The target is a thioredoxin family protein from Bacteroidota, possibly a single domain of it.

Target sequence: MNWLELNSESELSEIEKISFAHPVVVFKHSTRCPVSVFAKKTFEREWKMPQDEFPVYLLDLLSFRSVSNAVAEKFNVIHQSPQLIVLQNGKVIYAESHEAISANDAAKAASATVS

Starting antibody Fv, numbered sequentially along each chain: VH: QVQLQESGPGLVKPSETLSLTCTVSGGSSSSTIKIWGWIRQPPGKGLEWIGSILSSGSALYNPSLKSRVTISVDTSKNQFSLKMNSMTAADTAVYYCAREMYVYDVDDTEEDYSLFEYWGQGTLVTVSS VL: QSALTQPPSVSGAPGQRVAISCTGSSANVGDRNYVHWYQQLPRTAPKLLIYGNSERPSGVPDRFSGSQSGTSASLVITGLQPEDEADYFCQSFDSILDRDVFGTGTKVTVL

Computed backbone of the complex, before any changes:
């Protein structure tokens, strides 16, 4: 798994633009939280989509709190930790948190809207 | 109130596999995320985390033990288990199972954390020829 | 491997104050992490004493208190009583190693 780092608010406009060509995954991760570590490891194991067609971003919540807040505001999604978000055409098409995060469901959501 | 009970053999021969089961009773089934852990304590020494598992089967292990340890969960029996291969005298310890409780901030502005809320009584496992 | 260092022992007379340190790194103690404390009475399982640096579970006397500053946490026992003679362990989650870590343990002796 090659995570792209989301560490600047200025990247959100570019991520929105990319979402018009490819579904984009954003994983909000807390490095001090075992639940978030479990969720990230499970996602890494189960995510099978090609990364050149489905960019995956990791947002380190402890280091980039303001970026996390900007994601919630820009895409109108209530913040949770951990949280997985899939963006397409500037819109959230999948959002889940904690144990409800599913790589399979996120991939299904991304694939269903590509056509 | 959640209660945990360890079960398994108290004596294991060197090079054999330890198999322990923790049976969970009581508590709320609809509440927060549940993480189940194994911790051991050699006689007269400190606590060593072995690993933790979610009800979904996702596990984290102490890197120093990872090559010999498997933790599994059976939600239908309210049990989780520990297997540790290649036991040696250095593995003689009291083995505890515990529930790791997830705590999160109401505002979601601070990251969540977890702690070992409930512990079993512990079971002494002696490795001896 | 333990990442959290505690003094091996502390002692005090009944009624006195003792403090137990728990020293780690920015990966496991500090602004990014929470420290929990457990009391282990002789021949018993550990019991949660303090969580989230300073919170007391129901049933824990207010003479037990916790705090955190820098890369160190502290458990303070005031009005020390004979039943406080026990082993005390800190614990946190290490954000680099992705593991729960316990402190080395401190034996409190009541003189």
């Amino acid at each position: 798994m090659n995570w792209l780092e989301l560490n600047s608010e200025s990247e959100l406009s570019e991520i929105e633009k990319i979402s018009f060509a490819h579904p984009v995954v954003v994983f909000k991760h807390s490095t001090r939280c075992p639940v978030s570590v479990f969720a990230k490891k499970t996602f890494e194991r189960e995510w099978k989509m090609p990364q050149d067609e489905f960019p995956v971003y990791l947002l380190d919540l402890l280091s980039f709190r303001s970026v996390s807040n900007a994601v919630a505001e820009k895409f109108n999604v209530i913040h949770q930790s951990p949280q997985l978000i899939v963006l397409q055409n500037g819109k959230v098409i999948y959002a889940e948190s904690h144990e409800a995060i599913s790589a399979n469901d996120a991939a299904k959501a991304a694939s269903a809207t590509v056509s | 109130q959640v209660q945990l009970q360890e079960s398994g053999p108290g004596l294991v021969k060197p090079s054999e596999t330890l198999s322990l089961t923790c049976t969970v009773s009581g508590g709320s089934s609809s509440s927060t995320i549940k993480i189940w852990g194994w911790i051991r304590q050699p006689p007269g020494k400190g606590l060593e985390w072995i690993g933790s598992i979610l009800s979904s089967g996702s596990a984290l292990y102490n890197p120093s033990l990872k090559s010999r340890v498997t933790i599994s969960v059976d939600t239908s029996k309210n049990q989780f288990s520990l297997k540790m291969n290649s036991m040696t005298a250095a593995d003689t310890a009291v083995y505890y199972c515990a529930r790791e409780m997830y705590v999160y901030d109401v505002d979601d502005t601070e990251e969540d954390y977890s702690l070992f809320e409930y512990w079993g009584q512990g079971t002494l496992v002696t490795v001896s020829s | 491997q333990s990442a959290l260092t505690q003094p091996p022992s502390v002692s005090g007379a009944p009624g006195q104050r003792v403090a137990i340190s728990c020293t780690g790194s920015s990966a496991n103690v500090g602004d990014r992490n929470y420290v929990h404390w457990y009391q282990q009475l002789p021949r018993t399982a550990p019991k949660l004493l303090i969580y989230g640096n300073s919170e007391r579970p129901s049933g824990v006397p207010d003479r037990f208190s916790g705090s955190q500053s820098g890369t160190s946490a502290s458990l303070v026992i005031t009005g020390l009583q004979p039943e406080d003679e026990a082993d005390y362990f800190c614990q946190s989650f290490d954000s680099i190693l992705d593991r729960d870590v316990f402190g080395t343990g401190t034996k409190v002796t009541v003189l």

All structures and binding effects described here, however plausible, are computed predictions rather than measurements.

Is it correct to say that VL p.Glu55Asp outperforms the starting design in binding the target? No, predicted performance is on par, so the starting design remains the parent, the best design so far and the basis for the next step. Neither acid makes steady contact with the target from this CDR-L2 position, so shortening the side chain probably costs little and offers little. Elsewhere, VH Glu110 comes to rest against target His79, and VL Phe93 against target Cys33, without evident benefit.

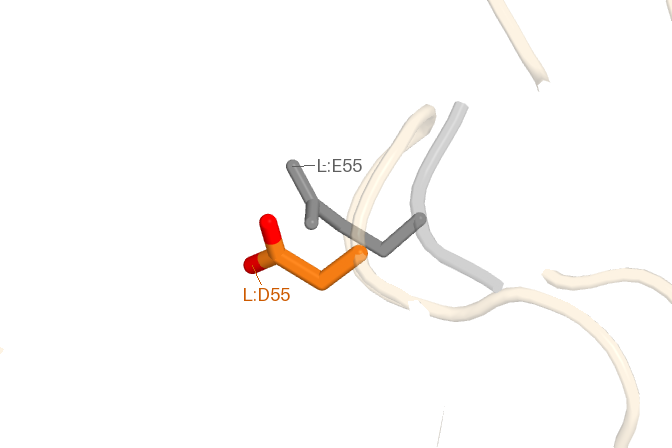
VL p.Glu55Asp, with the old side chain gray and the new one orange; target residues, blue in these close-ups, are too distant to be drawn here. The close-ups each come from a single predicted structure, whose polar contacts are dashed; the text counts only contacts that most of the models share.

If we introduce VL p.Arg32Tyr, should we expect the binder to improve? No, expect no meaningful change; the parent stays. In CDR-L1, the arginine makes a backbone hydrogen bond to target Arg32, lies against target Leu62 and hydrogen-bonds to target Ser63. Tyrosine preserves the first two contacts and drops the third, while VH Glu110 and Asp112 gain hydrogen bonds to the target. A backbone bond needs no particular side chain, and either residue can cover a leucine, which may explain the tolerance.

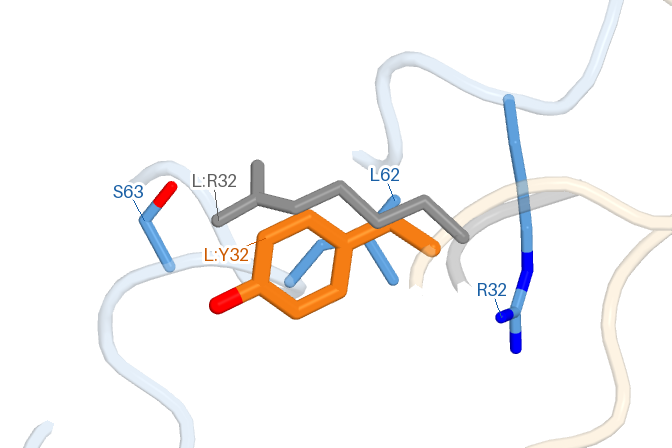
VL p.Arg32Tyr beside target Arg32, Leu62 and Ser63.

Might VH p.Ile33Arg make this a weaker binder? Not weaker, just equivalent in the prediction, and the substitution is set aside. The CDR-H1 isoleucine nestles against target Val35, His98 and Glu99, whereas arginine finds no lasting partner, even with that glutamate nearby. The contacts do not explain why the loss goes unpunished; perhaps this packing contributes little.

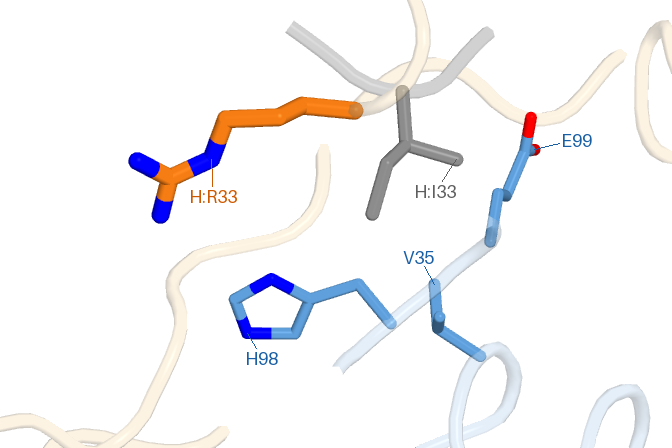
VH p.Ile33Arg with target Val35, His98 and Glu99.

Would VH p.Ala59Thr + VH p.Asp105Glu + VL p.Asp98Glu be a step backward? No, it is a predicted step forward, and all three enter the parent. In CDR-H2, VH Ala59 only grazes target Phe38, and threonine grazes both Phe38 and Lys41. In CDR-H3, neither acid at VH 105 holds a steady contact at this stage. In CDR-L3, VL Glu98 keeps the aspartate's packing against target Val37 but lacks its salt bridge to Lys41. VL Phe93 also gains contact with target Cys33. These shifts offer no clear explanation, and no single substitution can take the credit.

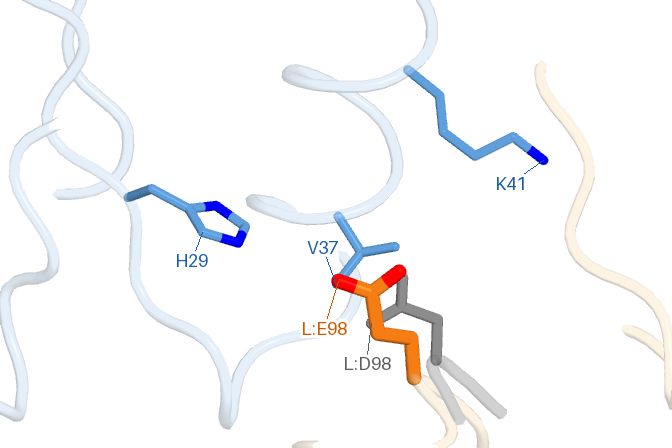
VL p.Asp98Glu with target His29, Val37 and Lys41.

How does VH p.Ser114Asn compare with the parent? It probably underperforms and is not kept. Both serine and asparagine sit against target Pro34 from this CDR-H3 position, so the contacts alone do not account for the predicted decline. One possibility is that the longer, polar amide is a poor match for the nonpolar proline ring.

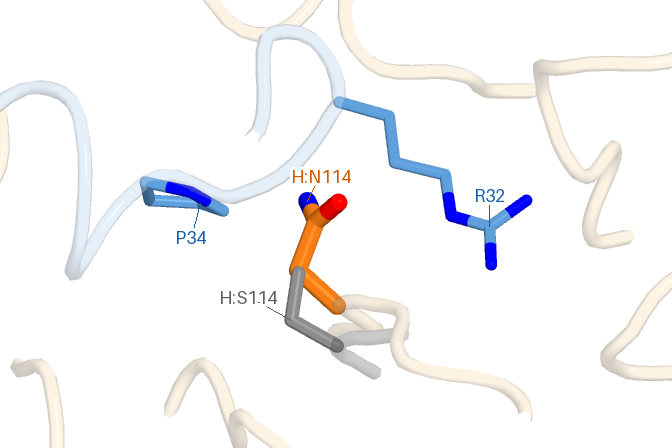
VH p.Ser114Asn near target Arg32 and Pro34.

Is it correct that VH p.Tyr104Gly outperforms the parent? Correct, according to the prediction, and it becomes the new parent. The CDR-H3 tyrosine packs against target His98 and hydrogen-bonds to it, while glycine has no stable contact. However, VH Tyr102 now takes up a hydrogen bond to His98, and VH Glu110 forms a salt bridge with target Arg65.

Other contacts lapse: VH Ile35 with target Phe38, VH Ser114 with target Pro34, and the backbone bond from VH Asp112 to target Arg32. Removing the ring and adding glycine's flexibility may let the loop settle into a better overall arrangement.

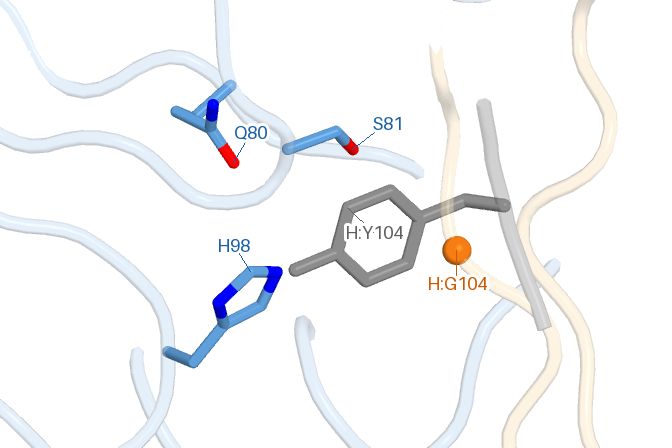
VH p.Tyr104Gly with target Gln80, Ser81 and His98.

Should we expect an improvement if we introduce VH p.Asp112Asn? No, expect a decline, so the aspartate stays. From CDR-H3, it hydrogen-bonds to target Ser30 and Ser81, packs against Arg32 and Cys33, and forms a salt bridge with Arg32. Asparagine retains only the Cys33 contact. VH Tyr102 also loses its bond to target His98, and VH Glu105 loses the links it now has to target Arg65 and His79. New contacts from VH Ile35 and VL Asp31 apparently do not compensate. Since asparagine is nearly the same size as aspartate, the carboxylate, with its charge and two accepting oxygens, seems to be what matters.

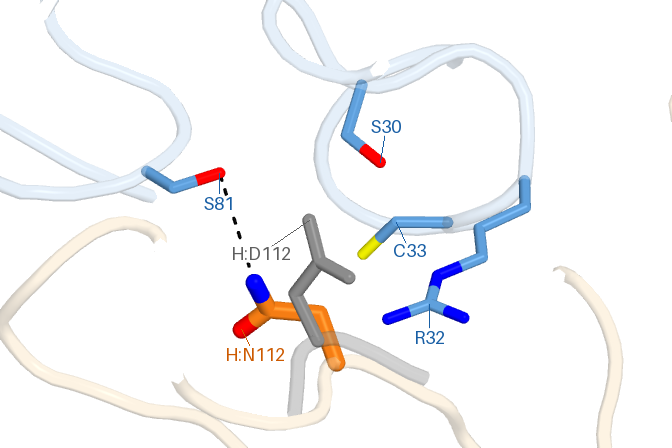
VH p.Asp112Asn among target Ser30, Arg32, Cys33 and Ser81.

Could you tell me whether VL p.Asn33Tyr weakens binding? It is predicted to strengthen it, in fact, and is carried forward. The CDR-L1 asparagine only brushes target Arg32, but tyrosine lies against both Arg32 and Leu62. A broad aromatic ring suits an arginine's flat guanidinium group and a leucine's hydrocarbon, so the extra covered surface is a plausible source of the gain. Meanwhile, VH Ile35 touches target Phe38, VH Leu54 leaves target Glu99, and VH Asp112 stops packing on target Arg32 while keeping the salt bridge.

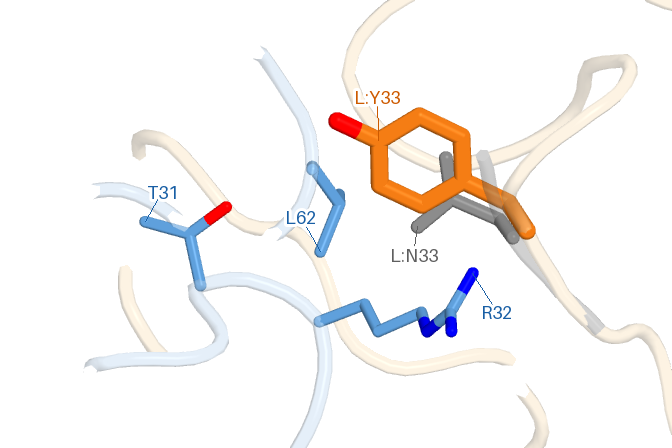
VL p.Asn33Tyr beside target Thr31, Arg32 and Leu62.

Would VH p.Lys34Arg set the binder back? No, the prediction is more like standing still, and the parent is unchanged. Both CDR-H1 side chains make only glancing contact with target Glu99. Exchanging one positive charge for another at the fringe of the interface probably changes little.

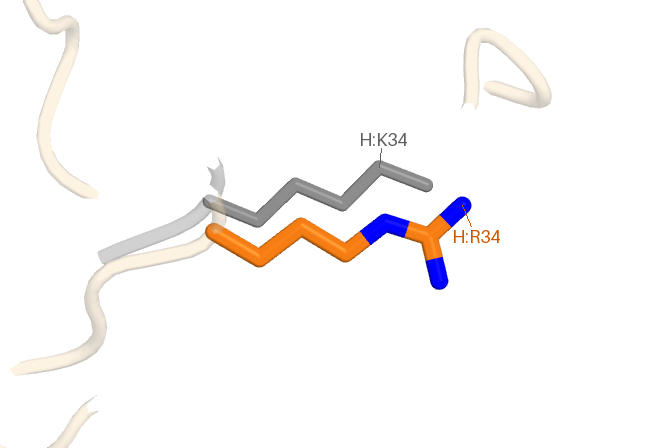
VH p.Lys34Arg, with no target residue near enough to be drawn.

How does VH p.Ser58Arg + VH p.Asp112Glu + VH p.Ser114Asp fare against the parent? It is predicted to underperform, and none of the three is adopted. In CDR-H2, VH Ser58 touches target Phe38 and hydrogen-bonds to Thr42; arginine instead leans on Thr42 and bonds to the backbone of target Glu99 and Ile101. VH Glu112 preserves the aspartate's bonds to target Ser30 and Ser81, its Cys33 contact and its salt bridge, but trades a backbone bond to Arg32 for packing. VH Asp114 still meets target Pro34, placing a charge against a nonpolar ring.

VH Glu105 and Leu54 gain contacts, but nonpolar packing is lost between VH Ile33 and target Val35, VH Ile35 and target Phe38, and VL Tyr33 and target Leu62. Those losses may outweigh the new polar bonds, though the blame cannot be assigned to one substitution.

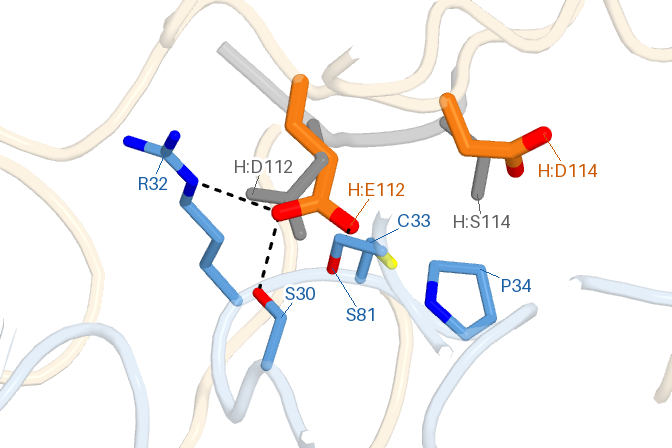
VH p.Asp112Glu + VH p.Ser114Asp with target Ser30, Arg32, Cys33, Pro34 and Ser81.

Is it correct to say that VH p.Asp112Leu beats the parent? Incorrect; it is predicted to underperform and is dropped. Leucine keeps only the backbone hydrogen bond to target Arg32, giving up both serine bonds, the salt bridge and the Cys33 contact. VH Tyr102 also loses its hold on target His98 and the Ser81 backbone, while VL Glu98 gains a salt bridge to target Lys40. Leucine branches like aspartate, but its hydrocarbon presumably cannot satisfy this polar site.

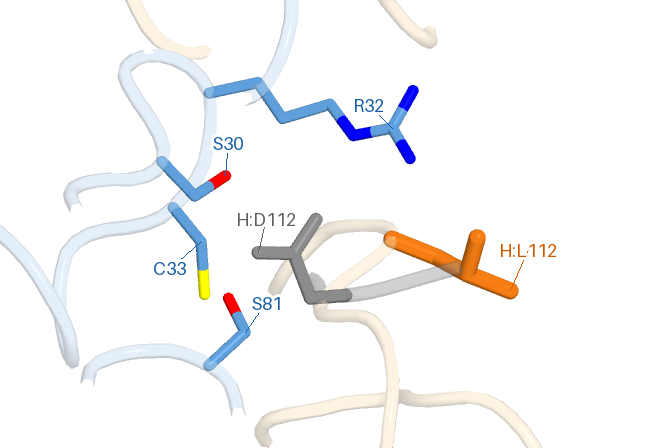
VH p.Asp112Leu with target Ser30, Arg32, Cys33 and Ser81.

If we introduce VH p.Ile35Phe, should binding improve? No, expect about the same binding, so isoleucine stays. In CDR-H1, it rests against target Phe38, and phenylalanine reaches both Phe38 and Val35. This hydrophobic helical surface seems to accept either side chain, without rewarding the added contact.

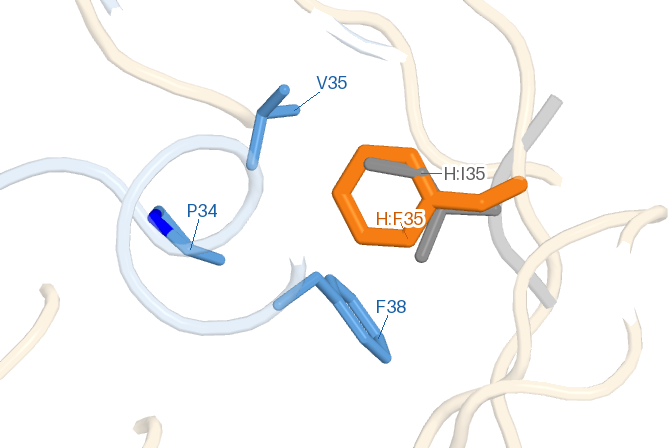
VH p.Ile35Phe near target Pro34, Val35 and Phe38.

I wonder, does VH p.Asp112Tyr make a weaker binder? Yes, a far weaker one in the prediction, and the parent stands. Like leucine, tyrosine retains only the backbone bond to target Arg32. VH Tyr102 again loses its bonds to target Ser81 and His98, and VH Ser58 loses its bond to target Thr42. New contacts from VL to target Thr31 and Ser63 do not rescue it. The ring lacks the carboxylate, and its bulk may also disturb the wider interface, which would explain the larger decline.

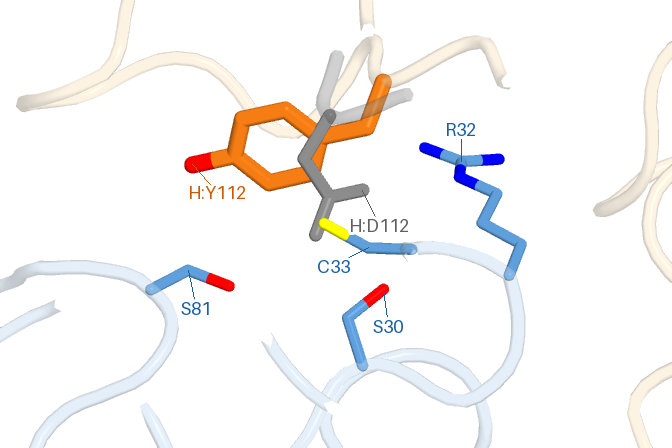
VH p.Asp112Tyr with target Ser30, Arg32, Cys33 and Ser81.

Would VH p.Ser114Thr be a step backward? No, it is predicted to move the design forward, and it is kept. Threonine sits against target Pro34 just as serine does, and VH Leu54 regains contact with target Glu99. The contacts say little about the gain, but the added methyl group may fit snugly against the proline while preserving the hydroxyl. That would be consistent with the poorer result for asparagine, which adds polar bulk instead.

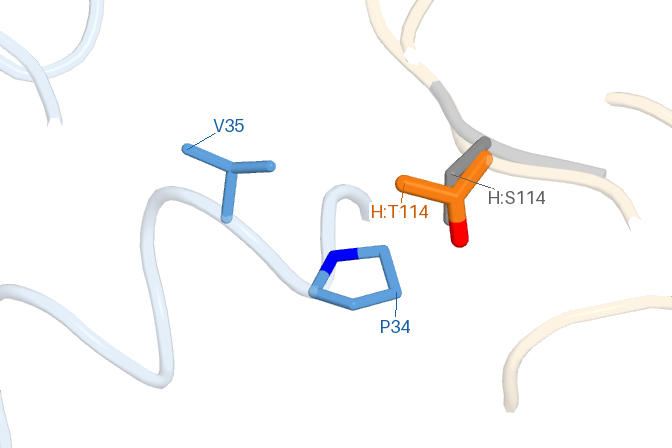
VH p.Ser114Thr beside target Pro34 and Val35.

The best design overall carries VH p.Ala59Thr + p.Tyr104Gly + p.Asp105Glu + p.Ser114Thr and VL p.Asn33Tyr + p.Asp98Glu. It is predicted to bind far better than the starting design, with a confidently modelled interface.

Final sequences: VH: QVQLQESGPGLVKPSETLSLTCTVSGGSSSSTIKIWGWIRQPPGKGLEWIGSILSSGSTLYNPSLKSRVTISVDTSKNQFSLKMNSMTAADTAVYYCAREMYVGEVDDTEEDYTLFEYWGQGTLVTVSS VL: QSALTQPPSVSGAPGQRVAISCTGSSANVGDRYYVHWYQQLPRTAPKLLIYGNSERPSGVPDRFSGSQSGTSASLVITGLQPEDEADYFCQSFDSILERDVFGTGTKVTVL

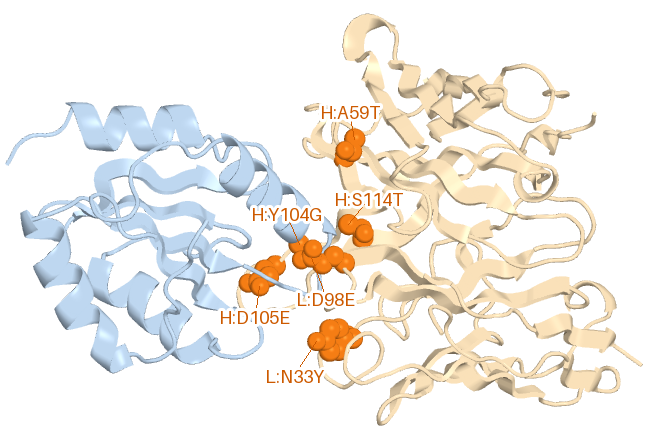
The whole final complex, with the target pale blue, the binder pale orange and side chains that differ from the start as orange spheres.

For this target, the predictions most clearly favor aspartate at VH 112, engaging target Ser30, Arg32 and Ser81. They also favor tyrosine at VL 33 against target Arg32 and Leu62, threonine at VH 114 against target Pro34, and glycine at VH 104, with VH Tyr102 bonding to target His98.

In the final model, VH Leu54, VH Leu60 and VL Phe93 cover the hydrophobic patch of target Pro34, Val37 and Phe38. VH Glu105 and Glu110 pair with target Arg65, and VL Glu98 with target Lys41, although no step isolates these contributions. VH 33, 34 and 35 and VL 32 and 55 tolerate the alternatives tried, without gain. The predictions argue against asparagine at VH 114 and against uncharged replacements at VH 112, especially a bulky aromatic one.